# Designing an antibody Fv against a FeoA-like domain

The target was a FeoA-like domain-containing protein from an FCB group bacterium, a member of a family associated with ferrous iron transport.

The site included helical residues L34, R37, L38, V41 and D73, strand residues L52–T54 and R66–L69, and loop residues A19, G55–P57 and R70. All complexes were models, and every outcome was predicted rather than measured.

Target sequence: MESNSKLPQQTMPLTKWIAGEEGVIEAIEGSNRLALRLREVGAVPGALVRILRTGCPVIIQVGTSRFCLRNVDAGCIRGRRAA

Starting Fv: VH: QVQLVQSGAEVKKPGSSVKVSCKASGGTLSKGLLSWVRQAPGQGLEWMGWIIAIFGLTNYAQKFQGRVIITADESSNTAYMELNSLKSEDTAVYYCAKDEPIEDKGRPLTATIAAHIWGQGTMVTVSS VL: DIVLTQTPLSLPVSLGDQASISCRSSQSLLDDFGDNYLHWYLQKPGQSPKLLIYKASNRLSGVPDRFSGSGSGTDFTLKISRVEAEDLGVYFCSQDLRLPPFTFGAGTKLELK

Numbering is sequential along each chain, not an antibody scheme. Binder residues are marked VH or VL, and unmarked residues belong to the target. Each design modified the baseline, the best sequence up to that point.

## Design 1

VH I54L/P101G/L109I performed about like the baseline in silico and was not kept. VH L54 preserved the backbone hydrogen bond to R37 and the packing on F67, and also reached V41. The other two positions remained peripheral. VL R98 gained a hydrogen bond to T54, but VH W50 lost R70 and VH F55 lost F67, so the changes may have cancelled.

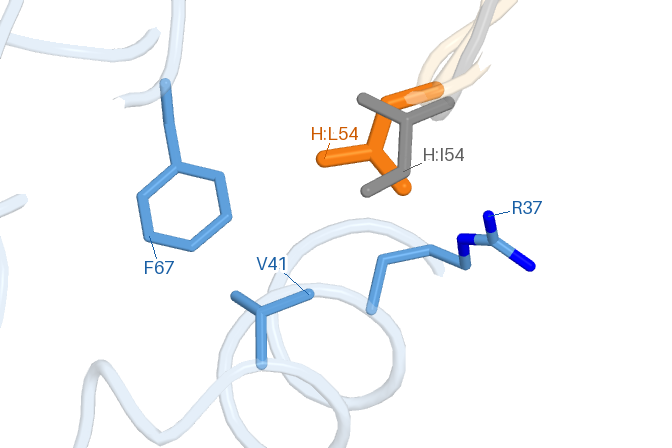
VH I54L near R37, V41 and F67, with the old side chain gray, the new one orange and target residues blue. The close-ups each come from a single predicted structure, whose polar contacts are dashed; some don't hold up in repeat predictions, and the text doesn't count them.

## Design 2

VH L57N with VL F33I/P100A was expected to hurt badly. The substitutions shrank side chains resting on R70 and D73, on A19, and on C56, respectively. Reduced packing was a plausible cause, but no reliable complex emerged.

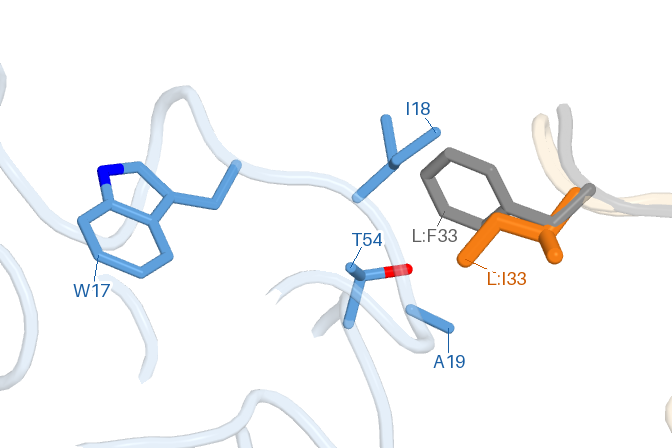
VL F33I laid onto the earlier pose, near W17, I18, A19 and T54.

## Design 3

VH L33M/F55H/T58N greatly underperformed in silico, leaving the pose uncertain. VH F55 had sat among L34, R37, L38, F67 and L69, a largely nonpolar patch that probably suited histidine less well. VH L33, which had covered P57 and C68, could also have mattered.

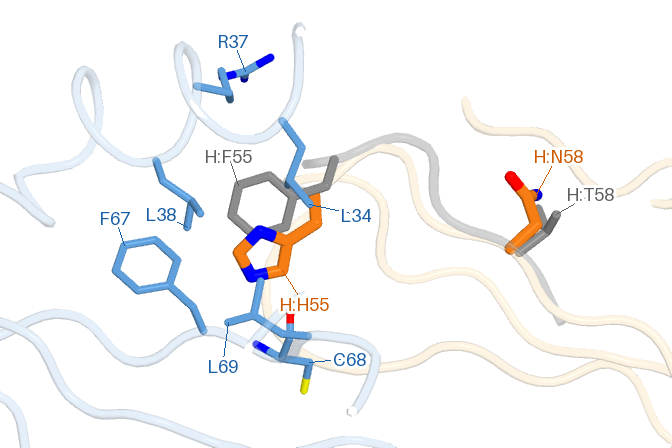
VH F55H/T58N laid onto the earlier pose, near L34, R37, L38 and F67–L69.

## Design 4

VH G32S/I54P/T110S fell far below the baseline in silico. VH I54 had hydrogen-bonded to R37 through its backbone, and proline may have distorted that stretch of CDR-H2. Serine also trimmed VH T110, which had leaned on R66. The complex was too uncertain to check either explanation.

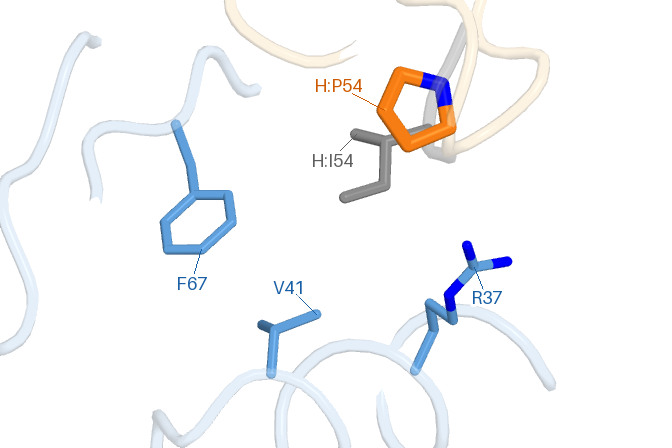
VH I54P laid onto the earlier pose, near R37, V41 and F67.

## Design 5

For VH K31W/A111F with VL R98N, the prediction was a large loss. No dependable pose was found. Phenylalanine may have been too bulky where VH A111 met L52. VL R98 had bonded to C56 backbone to backbone, which asparagine could in principle also do.

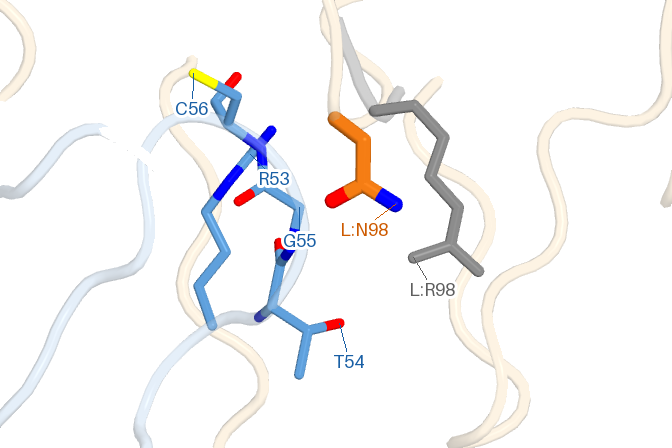
VL R98N laid onto the earlier pose, near R53–C56.

## Design 6

VH I52V/T110G with VL P100Y was expected to hurt severely. The VH substitutions removed bulk beside C68, L69 and R66, while tyrosine added a large ring beside C56. Gaps or crowding could explain the unresolved placement.

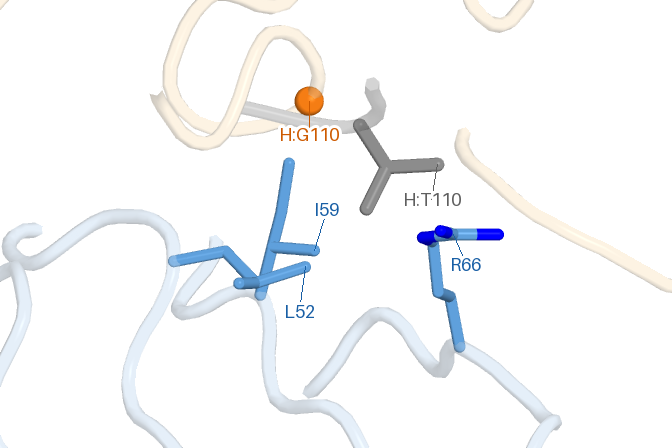
VH T110G laid onto the earlier pose, near L52, I59 and R66.

## Design 7

VH F55L/I113T with VL P100A also underperformed heavily in silico, without a credible complex. Leucine kept VH 55 nonpolar but offered less surface to L34 and L38. The other substitutions probably thinned the packing on P57 and C56.

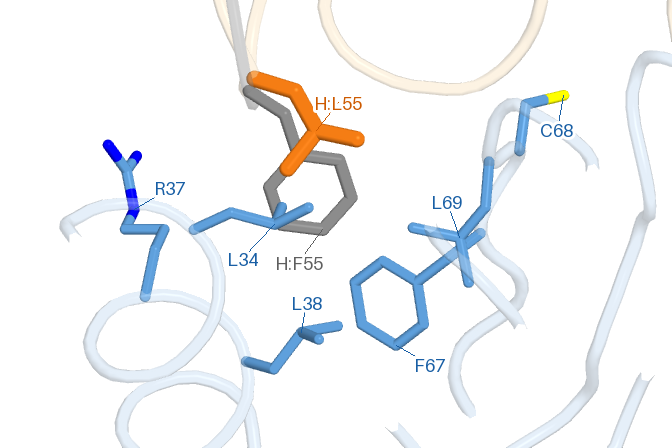
VH F55L laid onto the earlier pose, near L34, R37, L38 and F67–L69.

## Design 8

Combining VH F55I/T110F with VL R98L was expected to do major harm, and the pose was unreliable. As with leucine, hydrophobicity alone may not have replaced the VH F55 ring, although the added bulk beside R66 or the change in CDR-L3 could equally have been responsible.

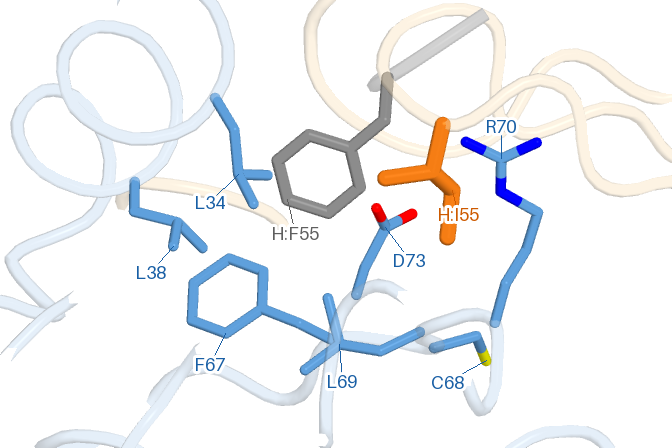
VH F55I with L34, L38, F67–R70 and D73.

## Design 9

VH I54L with VL F33L/L97Y outperformed the baseline in silico and replaced it. VH L54 again added V41 while holding R37 and F67. VL L33 covered G20 as well as A19, and VL Y97 grazed R53. VL F102 now met P57, though VH F55 lost F67. Since VH I54L had also appeared in the neutral design 1, the VL substitutions may have contributed, but neither was tested alone.

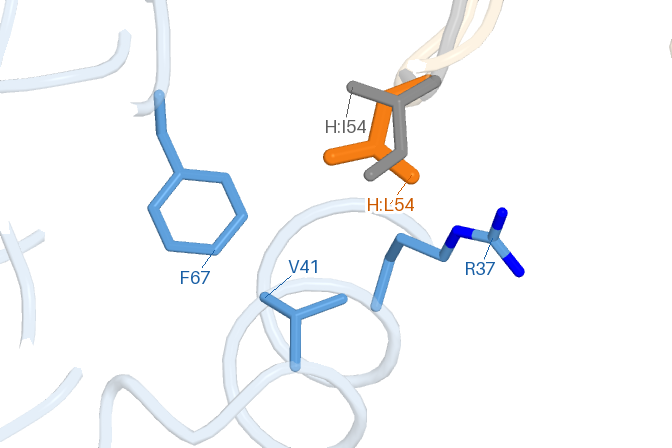
VH I54L with R37, V41 and F67.

## Design 10

VH L33F/L54F/A111P was expected to hurt. VH F33 packed more fully on P57 and C68, and VH F54 kept the R37 bond but traded F67 for packing on R37. VH P111 only brushed L52, where alanine had fitted closely. Those losses may have outweighed the gains, which included a VH A53 backbone bond to R33.

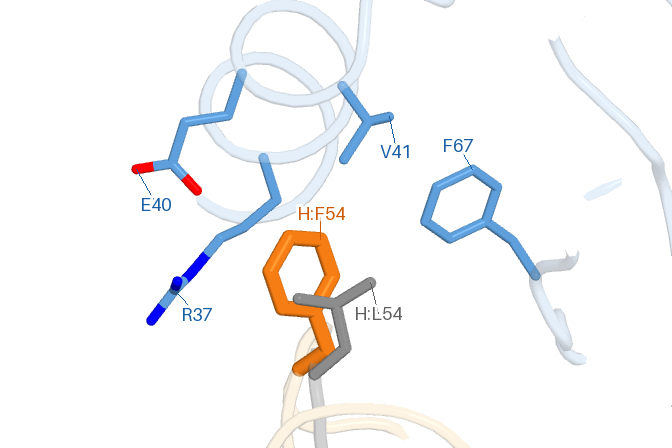
VH L54F with R37, E40, V41 and F67.

## Design 11

VH L33A/L57F/L109S underperformed in silico. VH F57 kept R70 but lost D73, VH S109 gave up packing on Q61 and R66, and VH A33 no longer reached P57. VH L54 and VH F55 lost F67 and L38, respectively. New hydrogen bonds from VH K31 to S65 and C68 apparently did not compensate.

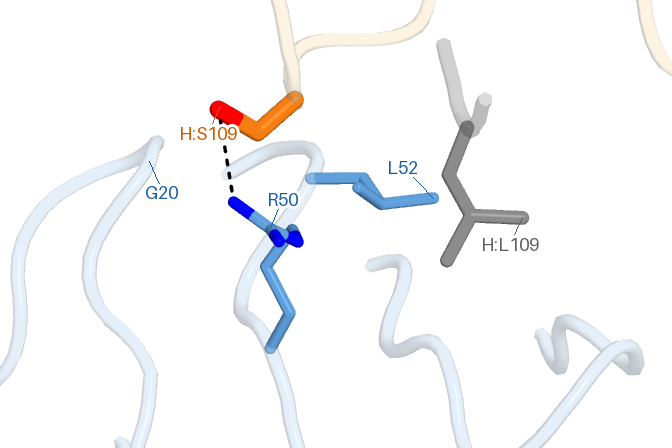
VH L109S near G20, R50 and L52, with the old binder laid onto the new pose.

## Design 12

VH L54I/L57K with VL L33F was expected to hurt greatly. The Fv shifted, placing VH I54 on L48, VH K57 near E22, and VL F33 on P13 and R78. The framework salt bridge from VH E74 to R37 disappeared. Two substitutions merely restored starting residues, casting suspicion on lysine without isolating it.

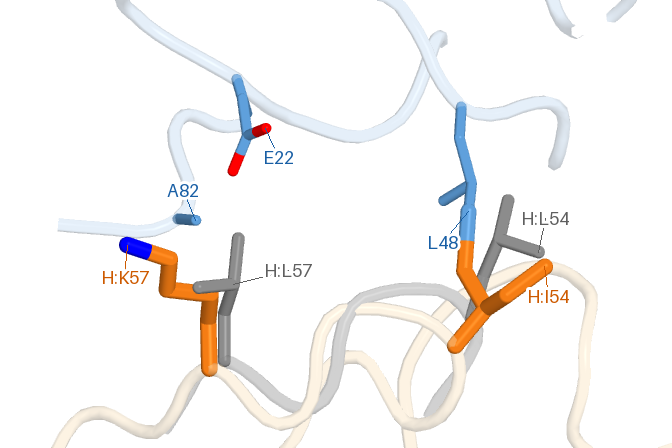
VH L54I/L57K near E22, L48 and A82, with the old binder laid onto the new pose.

## Design 13

VH F55D/P101A with VL L99F trailed the baseline in silico. Aspartate abandoned the packing on L34, R37, L38 and L69 and put a negative charge near D73, the likeliest source of the decline. Neighboring VH contacts with V41, C68 and R70 also went, although VL F99 extended from G55 to C56.

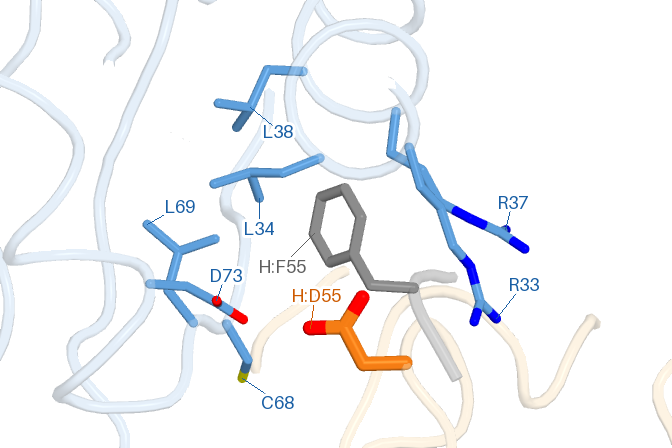
VH F55D with L34, R37, L38, L69 and D73.

## Design 14

VH L57R/P101G/E103Y was expected to help and became the baseline. VH R57 retained the packing on R70 and D73 and added a salt bridge to D73, while VH T58 gained a backbone hydrogen bond to R70. VH G101 only skimmed R66, and VH Y103 made no lasting contact. Arginine, with a long stem and a charged tip, was thus the most plausible contributor, though indirect CDR-H3 effects remained possible.

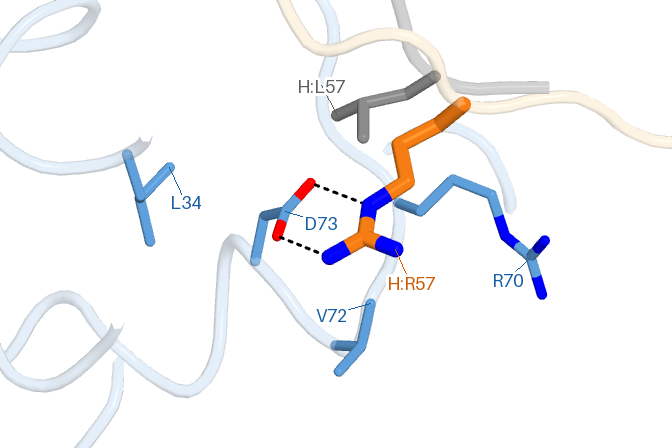
VH L57R with L34, R70, V72 and D73.

## Design 15

VH G32H/I52F/R57K underperformed by a wide margin in silico. VH K57 still packed on R70 and D73 but lost the salt bridge, leaving its charge near the positive R70. The VH T58 bond vanished, VH F52 exchanged L69 for F67, and VH H32 merely grazed R66. Positive charge at VH 57 seemed insufficient without suitable geometry.

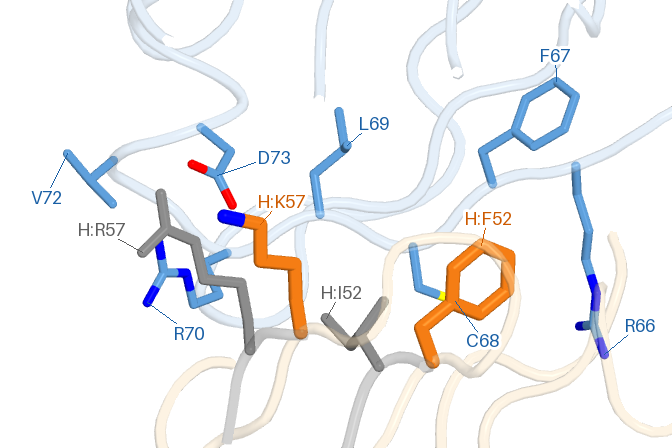
VH I52F/R57K with R66–R70 and D73.

## Design 16

A large drop was predicted for VH I52L with VL D96Y/F102I. Tyrosine removed the VL D96 salt bridge to R53, and VL I102 lost P57. The Fv adopted another pose, with VH L52 on E22, A82 and A83, so the new contacts said little about fit at the original site.

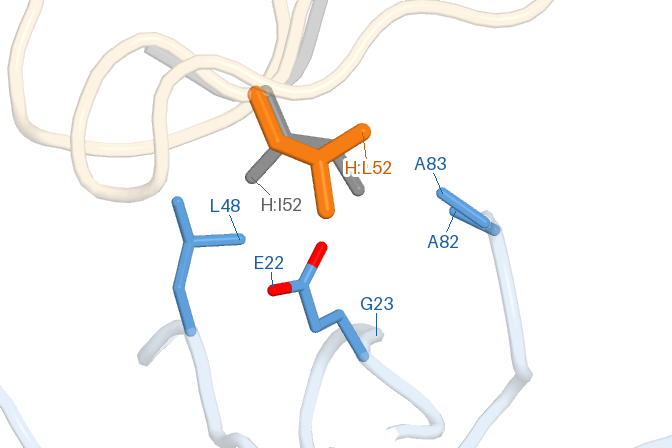
VH I52L near E22, L48, A82 and A83, with the old binder laid onto the new pose.

## Design 17

VH L33W/T58D with VL R98N was expected to hurt substantially and gave no trustworthy complex. VL R98 had been hydrogen-bonding to R53, T54 and C56, and VH T58 to R70. The substitutions may have disturbed these bonds, or tryptophan may have crowded P57 and C68.

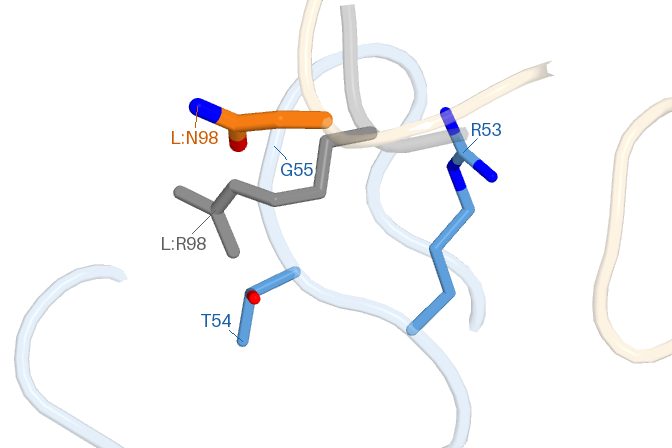
VL R98N with R53, T54 and G55.

## Design 18

VH G101F/L109G with VL F102T sharply underperformed in silico. The pose moved, bringing VH F101 onto V24 and G46 and the VH G109 backbone to I28. Both VL 102 and VH W50 lost P57, suggesting that aromatic cover there had helped hold the orientation.

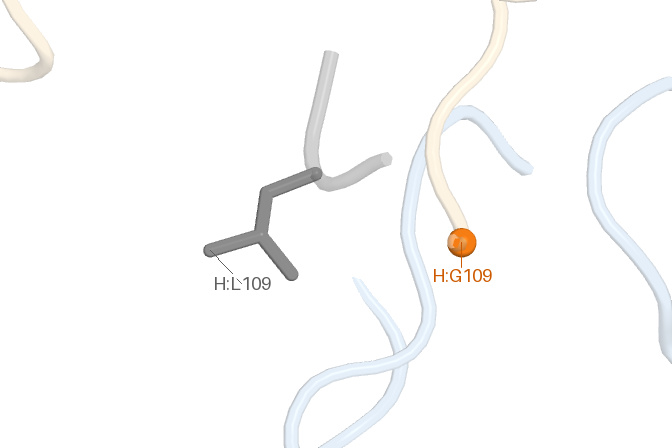
VH L109G with the old binder laid onto the new pose and no target residue close enough to draw.

## Final design and target preferences

Design 14 was the best overall, carrying VH I54L/L57R/P101G/E103Y and VL F33L/L97Y. It far outperformed the start in silico, with a confidently modeled interface.

Final Fv: VH: QVQLVQSGAEVKKPGSSVKVSCKASGGTLSKGLLSWVRQAPGQGLEWMGWIIALFGRTNYAQKFQGRVIITADESSNTAYMELNSLKSEDTAVYYCAKDEGIYDKGRPLTATIAAHIWGQGTMVTVSS VL: DIVLTQTPLSLPVSLGDQASISCRSSQSLLDDLGDNYLHWYLQKPGQSPKLLIYKASNRLSGVPDRFSGSGSGTDFTLKISRVEAEDLGVYFCSQDYRLPPFTFGAGTKLELK

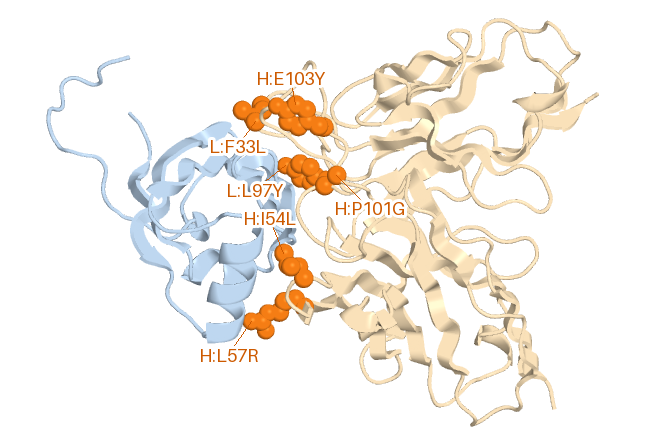
The final complex, with the target pale blue, the binder pale orange and side chains differing from the start as orange spheres.

Because substitutions came in groups, preferences at single positions were inferences. The predictions favored a nonpolar CDR-H2 core: phenylalanine at VH 55 against L34, L38 and L69, isoleucine at VH 52 against C68 and L69, and leucine at VH 54 beside V41. They also favored covering G55–P57 with VH W50, VH I113 and VL L99, P100 and F102, keeping VH 111 small against L52, and placing leucine at VL 33 by A19.

Around that core, the models favored complementary charges, pairing VH R57 with D73, VH E74 with R37 and VL D96 with R53, supported by hydrogen bonds from VH L54, VH T58 and VL R98. They argued against replacing VH F55, especially with an acid near D73, against lysine at VH 57 or proline at VH 54, and against removing packing from C56 and P57.